Designing a nanobody against ribosomal protein uS4

The starting design is a nanobody that rests its CDR2 and neighboring framework against the S4 RNA-binding domain of Clostridioides difficile small ribosomal subunit protein uS4. All structures and outcomes here are computed, coming from comparisons of predicted interfaces rather than from measurements.

Target: RRLDNVVYRMGLASSRKEARQLVTHGHFTLNGNKVDIPSLIVKVGDVIEVKEKSRSSAKFKNLVEVN

Starting nanobody: QVQLQESGGGLVQAGGSLRLSCAASGTSSTVLTDGWYRQAPGKQREWVAGIDSGDILLYADFVKGRFTISRDNAKNTVFLQMNSLKPEDTAVYYCNRLVRYRGEEYRPWGKGTQVTVSS

A model of the two together, with the target as the first chain:
């Protein structure tokens, strides 16, 4: 399970392309360590965190309207 | 159609704990992810936590280990355990789900539950 797809499915990005960009730009950590590889395989038990700027995007507005 | 209902909000003192629940009902569908968001008055809604169908967890950095997302598949319910609450956690908390039904993806939202943390 790729990190960029996880980011997309969690609703942090409106497209897989945007999710990939968020990852490459260093907006995430994995088990406390910064990660920027979109193809990184995430496993059960991994703890992923997102930085504040990635949380506050206009993506929330789009998610509400898709409902 | 999937319907989501949050519960467990309320007034709590700083340092306290609350457990939010998100119960899902409606048409059978394939669950891809569940998530929690929050929105304080005058602020943009912010993403808090998510869990996918494979139990991959993702948290906002401000959580700093204070919140835990979990799921009970038998009850079709997602939880957010919130510990060490701070006044800045005051917000309406919403659950959200990504589902697939007959080849289409839908992202229903709950109506929200108020969490108020007093100092």
């Amino acid at each position: 399970r790729r990190l960029d797809n996880v980011v997309y499915r969690m609703g942090l990005a409106s497209s897989r392309k945007e999710a990939r960009q968020l990852v490459t730009h260093g907006h995430f950590t994995l088990n406390g360590n910064k990660v920027d590889i979109p193809s990184l395989i995430v496993k059960v038990g991994d703890v992923i965190e997102v930085k504040e700027k990635s949380r506050s995007s206009a993506k929330f507005k789009n998610l509400v309207e898709v409902n | 159609q999937v319907q989501l209902q949050e519960s467990g909000g309320g007034l709590v003192q700083a340092g306290g704990s609350l457990r939010l629940s998100c119960a899902a009902s409606g048409t059978s569908s394939t669950v891809l992810t569940d998530g929690w968001y929050r929105q304080a008055p005058g602020k943009q809604r912010e993403w808090v936590a998510g869990i996918d169908s494979g139990d991959i967890l993702l948290y906002a950095d401000f959580v700093k280990g204070r919140f835990t997302i979990s799921r009970d598949n038998a009850k079709n319910t997602v939880f957010l355990q919130m510990n060490s609450l701070k006044p800045e956690d005051t917000a309406v908390y919403y659950c959200n789900r990504l589902v697939r039904y007959r080849g289409e993806e839908y992202r229903p939202w709950g109506k929200g539950t108020q969490v108020t943390v007093s100092s």

Numbering runs sequentially along each chain, without an antibody scheme. The binder's W47, I56 and L58 cover a greasy target surface that includes V6, M10, L12, V42, I48 and V50. Binder Y59 and D61 pair backbones with the target's I48–V50 strand. Binder D52 forms a salt bridge with target R1, as do binder E46 and D61 with target R55. All swaps are in the binder and are made on the running best.

1. In CDR2, S53 grazes target R1, while L58 lies against target M10, L12, F28, I48 and E49. What do S53L and L58T do? Predicted binding is much weaker, and the variant cannot be placed reliably. Threonine may be too small and polar for this hydrophobic patch, though S53L could share the blame.

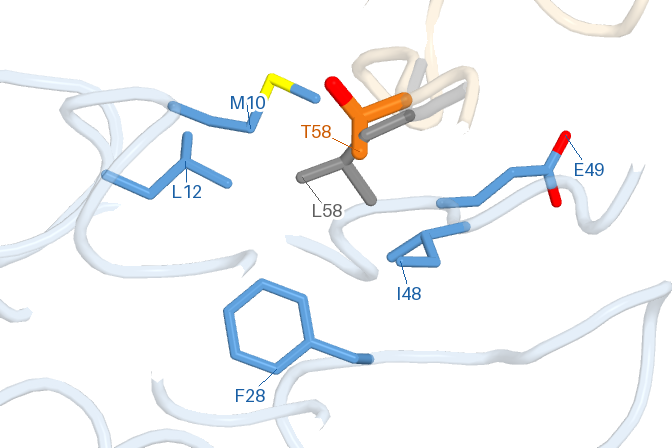
L58T beside target M10, L12, F28 and I48, with the old side chain gray, the new one orange and target residues blue. The close-ups each come from a single predicted structure, whose polar contacts are dashed; a bond that most other predictions lack is treated as absent in the text.

2. T33 in CDR1 touches target R9 and M10 and hydrogen-bonds to R9's backbone. L58 occupies the hydrophobic patch, while D55 and E105 skim target V44 and Y8, respectively. How do T33A, D55L, L58Q and E105T fare? Predicted affinity falls steeply, with no trustworthy pose. Burying a polar amide at 58 is a plausible cause among several.

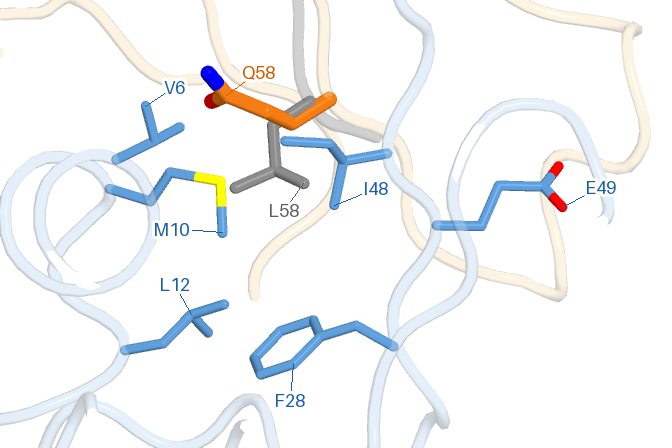
L58Q with target M10, L12, F28 and I48.

3. G54 brushes target R1 and V44, and R107 in CDR3 bonds to target R9's backbone and touches L63. What follows from G54W and R107F? Predicted binding weakens. W54 meets target R1, but F107 only grazes target M10 and G11, and binder W47 loses its bond to M10's backbone. The lost hydrogen bonds may outweigh the new contact.

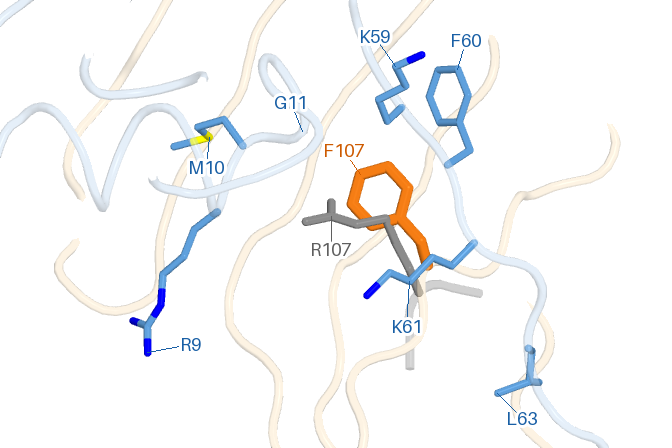
R107F near target R9, M10, G11 and L63.

4. T33 bonds to target R9's backbone, whereas Y106 has no steady partner. Do T33Y and Y106H help? Predicted affinity drops. Y33 still touches target R9 and M10 but lacks the bond, and binder W47 loses its bond to M10. H106 finds no partner, so the bulky ring at 33 is the likelier cause.

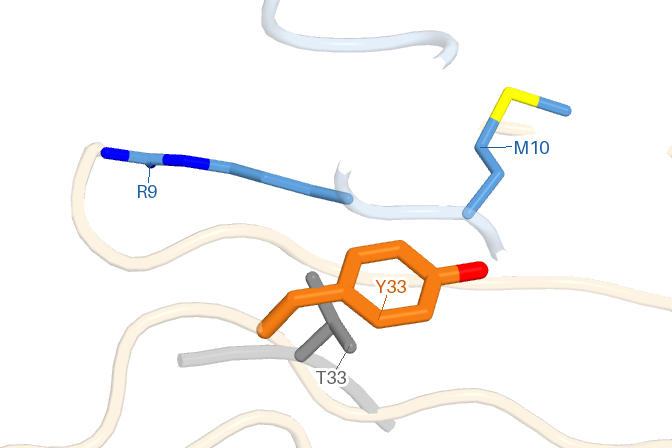
T33Y against target R9 and M10.

5. D55 skims target V44, and L58 covers the patch around target M10, L12 and I48. What about D55N and L58I? Predicted binding is stronger, and this variant becomes the running best. N55 remains peripheral. I58 keeps those contacts and exchanges target F28 and E49 for V6, while binder W47 settles against M10. A branched hydrocarbon probably suits the patch, though the swaps are not tested separately.

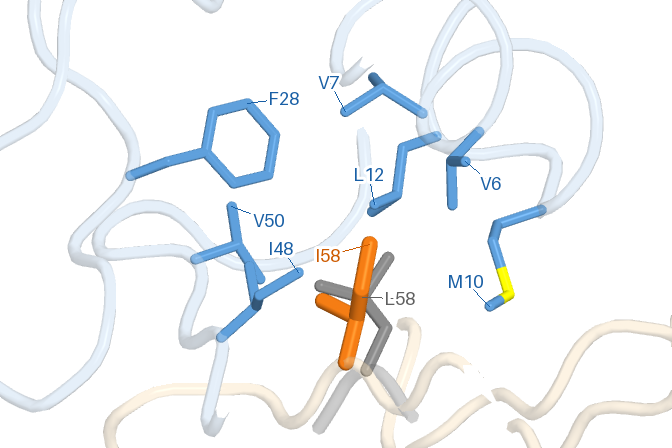
L58I among target V6, M10, L12, F28 and I48.

6. I51 lightly touches target M10, and L57 does the same with target D46 and I48. What comes of I51L and L57W? Predicted affinity falls. L51 stays marginal, while W57 reaches target G45 and pairs its backbone with I48. These added contacts do not explain the decline.

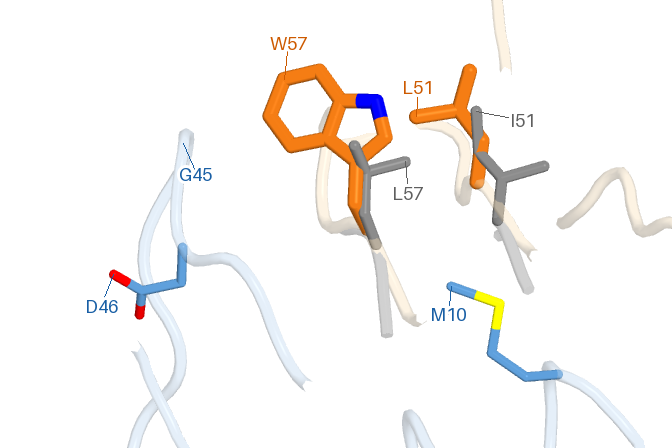
L57W and I51L near target M10, G45 and D46.

7. D52 now skims target V6 and M10, G54 and N55 brush target V44, and Y106 has no steady contact. How does the design take D52N, G54R, N55D and Y106F? Predicted binding is weaker. N52 rests on target M10, R54 approaches target R1, and binder I56 loses target K43 and V44. Removing an acid and adding a base beside R1 probably brings repulsion.

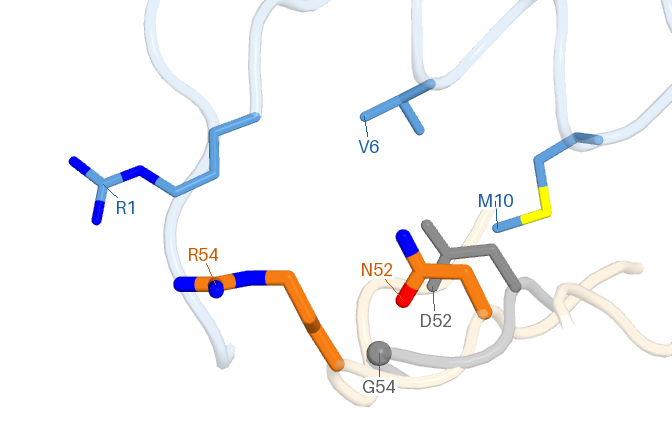
D52N and G54R with target R1, V6 and M10.

8. D52 lightly contacts target V6 and M10, and R107 bonds to target R9's backbone. What happens with D52S and R107T? Predicted affinity declines, and the binder shifts. S52 only grazes target M10, while T107 touches target L63 but cannot supply arginine's long-reaching hydrogen bond. Either shortening could contribute.

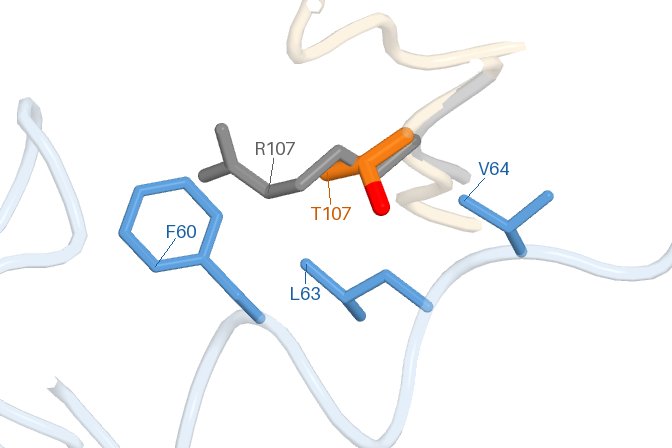
R107T near target F60, L63 and V64, with the old binder superimposed on the new pose.

9. I51 grazes target M10, while I56 nestles against target V6, V42, K43 and V44. What is the effect of I51T and I56L? Predicted binding is far weaker. T51 remains marginal, but L56 trades target K43 and V44 for M10 and I48. Isoleucine's exact shape may matter here, or threonine at 51 may unsettle CDR2.

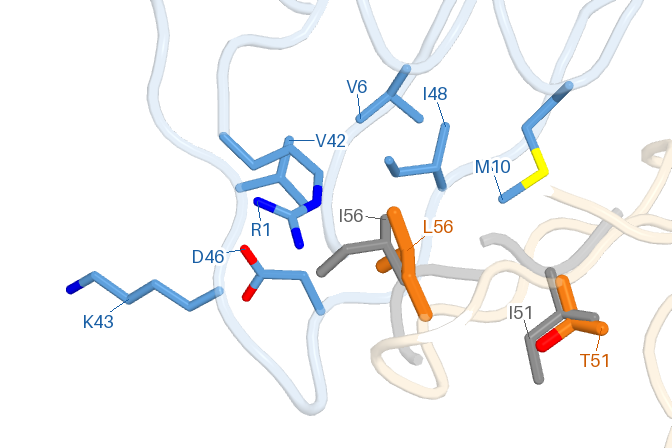
I56L and I51T with target V6, M10, V42, K43 and I48.

10. T33 and R107 both bond to target R9's backbone, N55 skims target V44, and L57 skims target D46 and I48. Where do T33Q, N55H, L57I and R107L lead? Predicted affinity rises, giving a new running best that carries all four. The pose shifts and both bonds go. Q33 rests on target M10, H55 on V44, and L107 on F60 and L63, while I57 stays peripheral. The added packing may compensate, but no single swap can be credited.

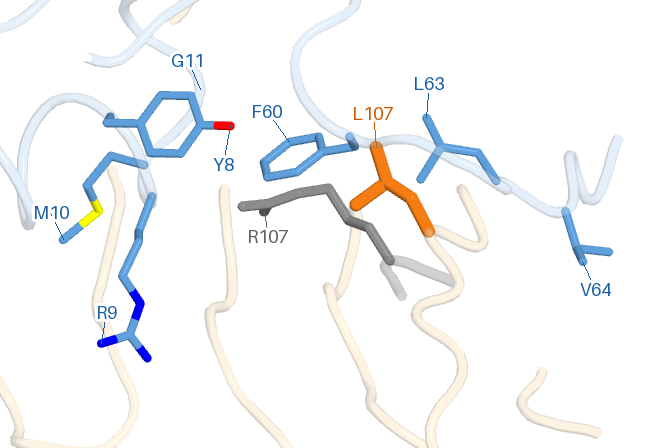
R107L near target R9, F60 and L63.

11. G54 brushes target V44, and L107 lies against target F60 and L63. How do G54I and L107Y compare? Predicted binding weakens. I54 touches target R1, Y107 moves to target K59, and binder H55 loses V44. The ring may fit poorly at 107, or the CDR2 turn may need glycine's flexibility.

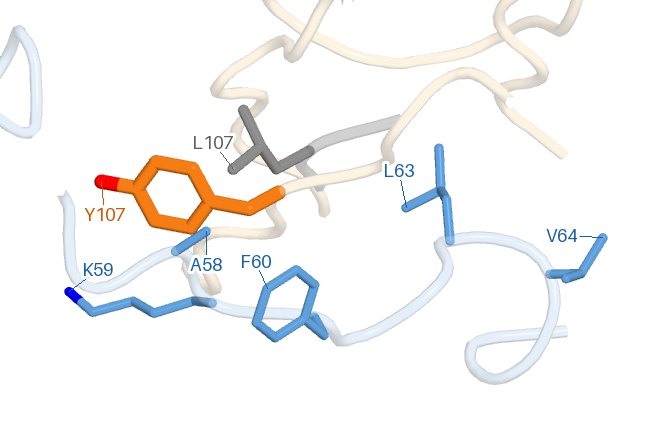
L107Y with target K59, F60 and L63.

12. Y59 pairs its backbone with target I48 and V50, and E105 skims target K61, N62 and L63. What do Y59L and E105L bring? Predicted affinity plunges, and no dependable pose emerges. Leucine can make the same backbone bonds, so the old contacts offer no clear explanation. Tyrosine may help hold the binder's strand in place.

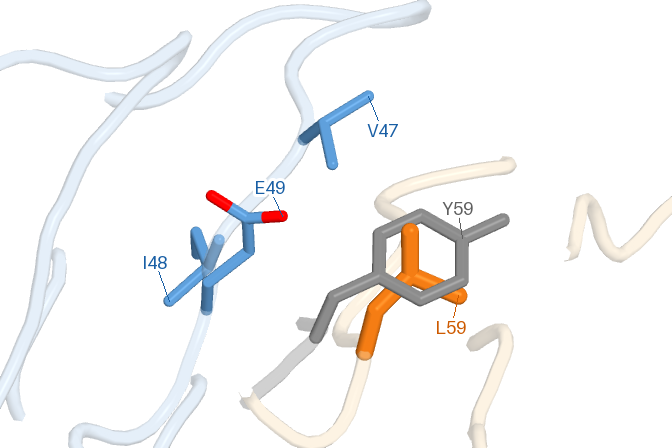
Y59L beside target V47, I48 and E49.

13. S29 in CDR1 has no steady contact, and L107 touches target F60 and L63. What results from S29A and L107R? Predicted binding strengthens, and this variant takes over as the running best. R107 regains the bond to target R9's backbone while keeping L63. Binder Q33 gains target R9, and binder D61 bonds to target E52's backbone. Since A29 has no steady partner, arginine's combination of polar tip and greasy stem is the likelier reason.

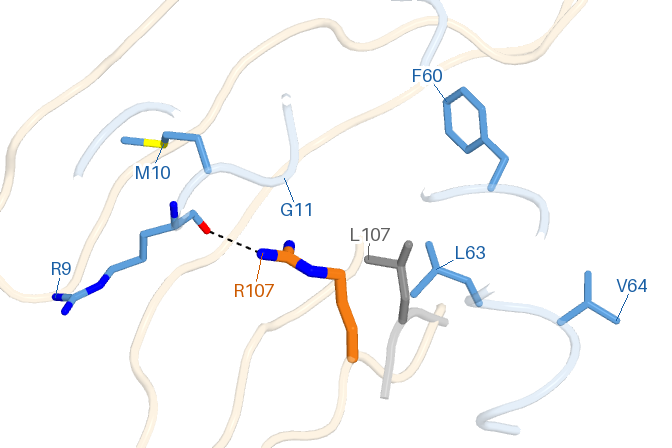
L107R with target R9, F60 and L63.

14. D52 now forms a salt bridge with target R1 and touches M10, while I56 sits against target V6 and V42–V44. How do D52F and I56F fare? Predicted binding is much weaker, with no reliable placement. The swaps remove the charge that pairs with R1, and the rings probably crowd this surface.

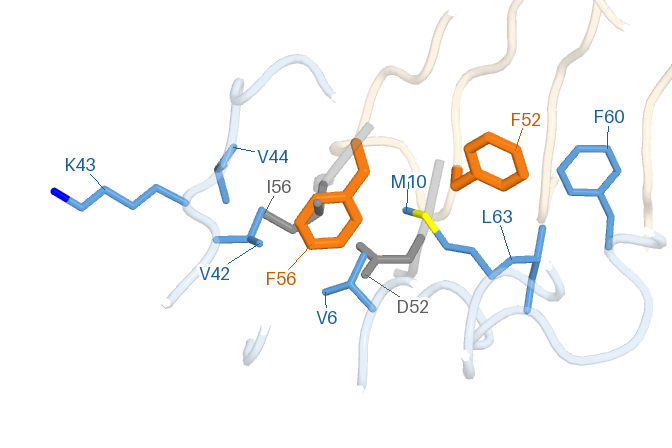
I56F and D52F with target V6, M10, V42 and V44.

15. L32 grazes target R9, and D52 contacts target R1 and M10. What do L32S and D52E do? Predicted affinity falls sharply. S32 has no steady contact, and E52 forms salt bridges with both target R1 and R9, but the pose shifts and binder I56 loses target K43 and V44. The longer acid may pull CDR2 out of position, or L32 may have supported its own loop.

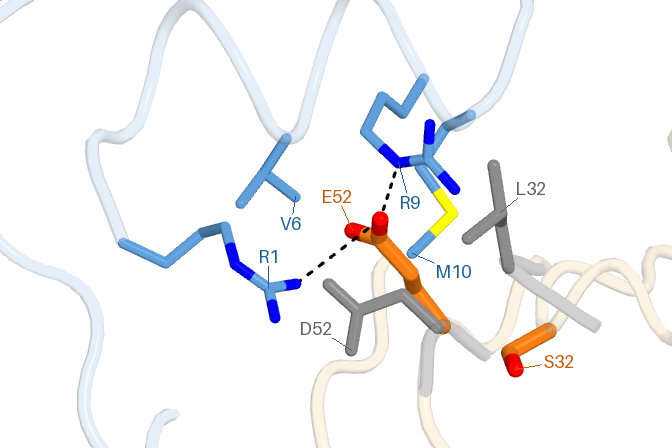
D52E and L32S near target R1, R9 and M10.

16. I51 skims target M10, I56 covers target V6 and V42–V44, Y59 pairs with the target strand, and N96 has no steady partner. What follows from I51V, I56E, Y59W and N96R? Predicted binding is far weaker. V51 and W59 keep the old contacts, and R96 bonds to target V66's backbone. E56 forms a salt bridge with target R1 but abandons V42–V44, and binder W47 loses its bond to target M10. The new polar contacts probably cannot replace the lost packing.

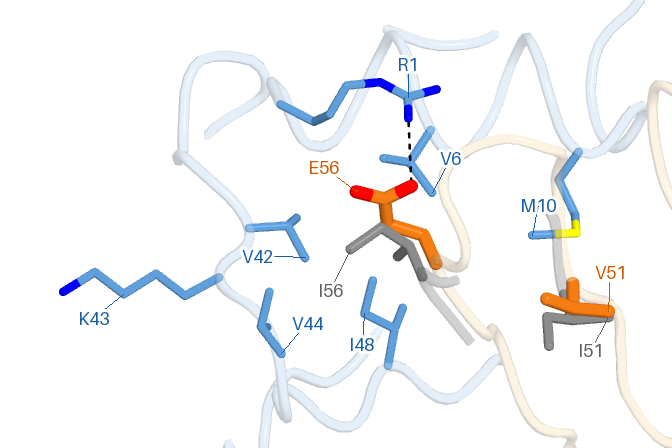
I56E and I51V with target R1, V6, M10, V42 and V44.

17. Q33 touches target R9 and M10, and G54 brushes target R1 and V44. What comes of Q33Y and G54N? Predicted affinity drops steeply. Y33 keeps both contacts and adds a bond to target M10's backbone, while N54 only grazes V44. The contacts do not account for the loss, though replacing glycine may strain the turn.

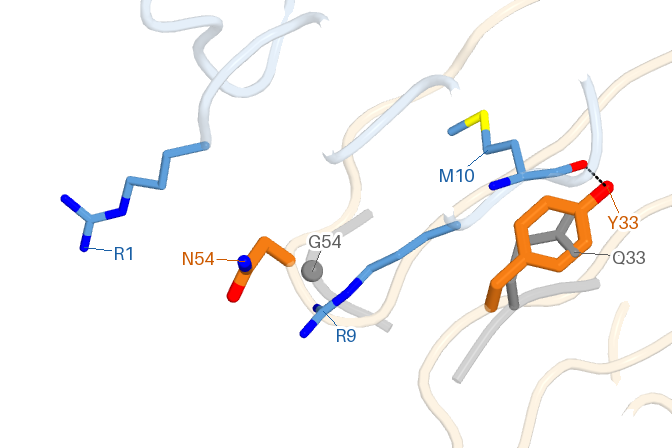
Q33Y and G54N near target R1, R9 and M10.

The best design overall is variant 13, which differs from the start by S29A, T33Q, D55H, L57I and L58I. Its predicted binding is far stronger than the starting design's, and its interface is modelled with confidence.

Final nanobody: QVQLQESGGGLVQAGGSLRLSCAASGTSATVLQDGWYRQAPGKQREWVAGIDSGHIIIYADFVKGRFTISRDNAKNTVFLQMNSLKPEDTAVYYCNRLVRYRGEEYRPWGKGTQVTVSS

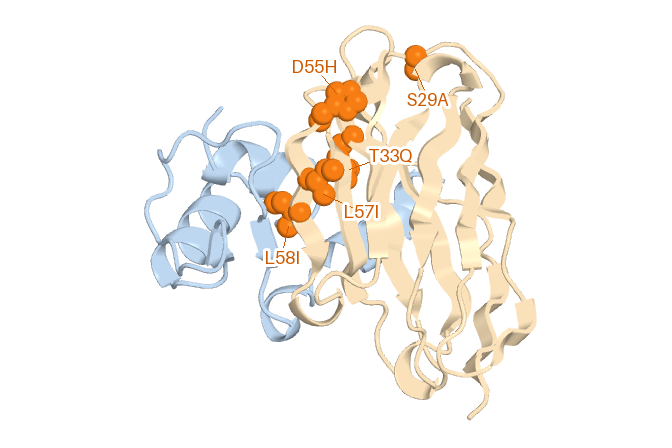
The final complex, with the target pale blue, the binder pale orange and side chains that differ from the start as orange spheres.

For this target, the predictions favor a closely fitting hydrophobic core: binder W47, I56 and I58 over target V6, M10, L12, V42–V44, I48 and V50, with binder Y59 and D61 pairing along the target strand. Around it they favor a short acid at binder 52 facing target R1, binder E46 and D61 facing target R55, and arginine at binder 107 reaching target R9's backbone and L63. Glutamine at 33 and histidine at 55 suit the rim.

Because the swaps came in groups, the warnings are tentative. The predictions argue against polar residues at binder 58, tyrosine at 33, aromatic rings at 107, and replacing I51, D52, G54, I56 or Y59. Extra salt bridges appear to be a poor trade when they cost hydrophobic packing.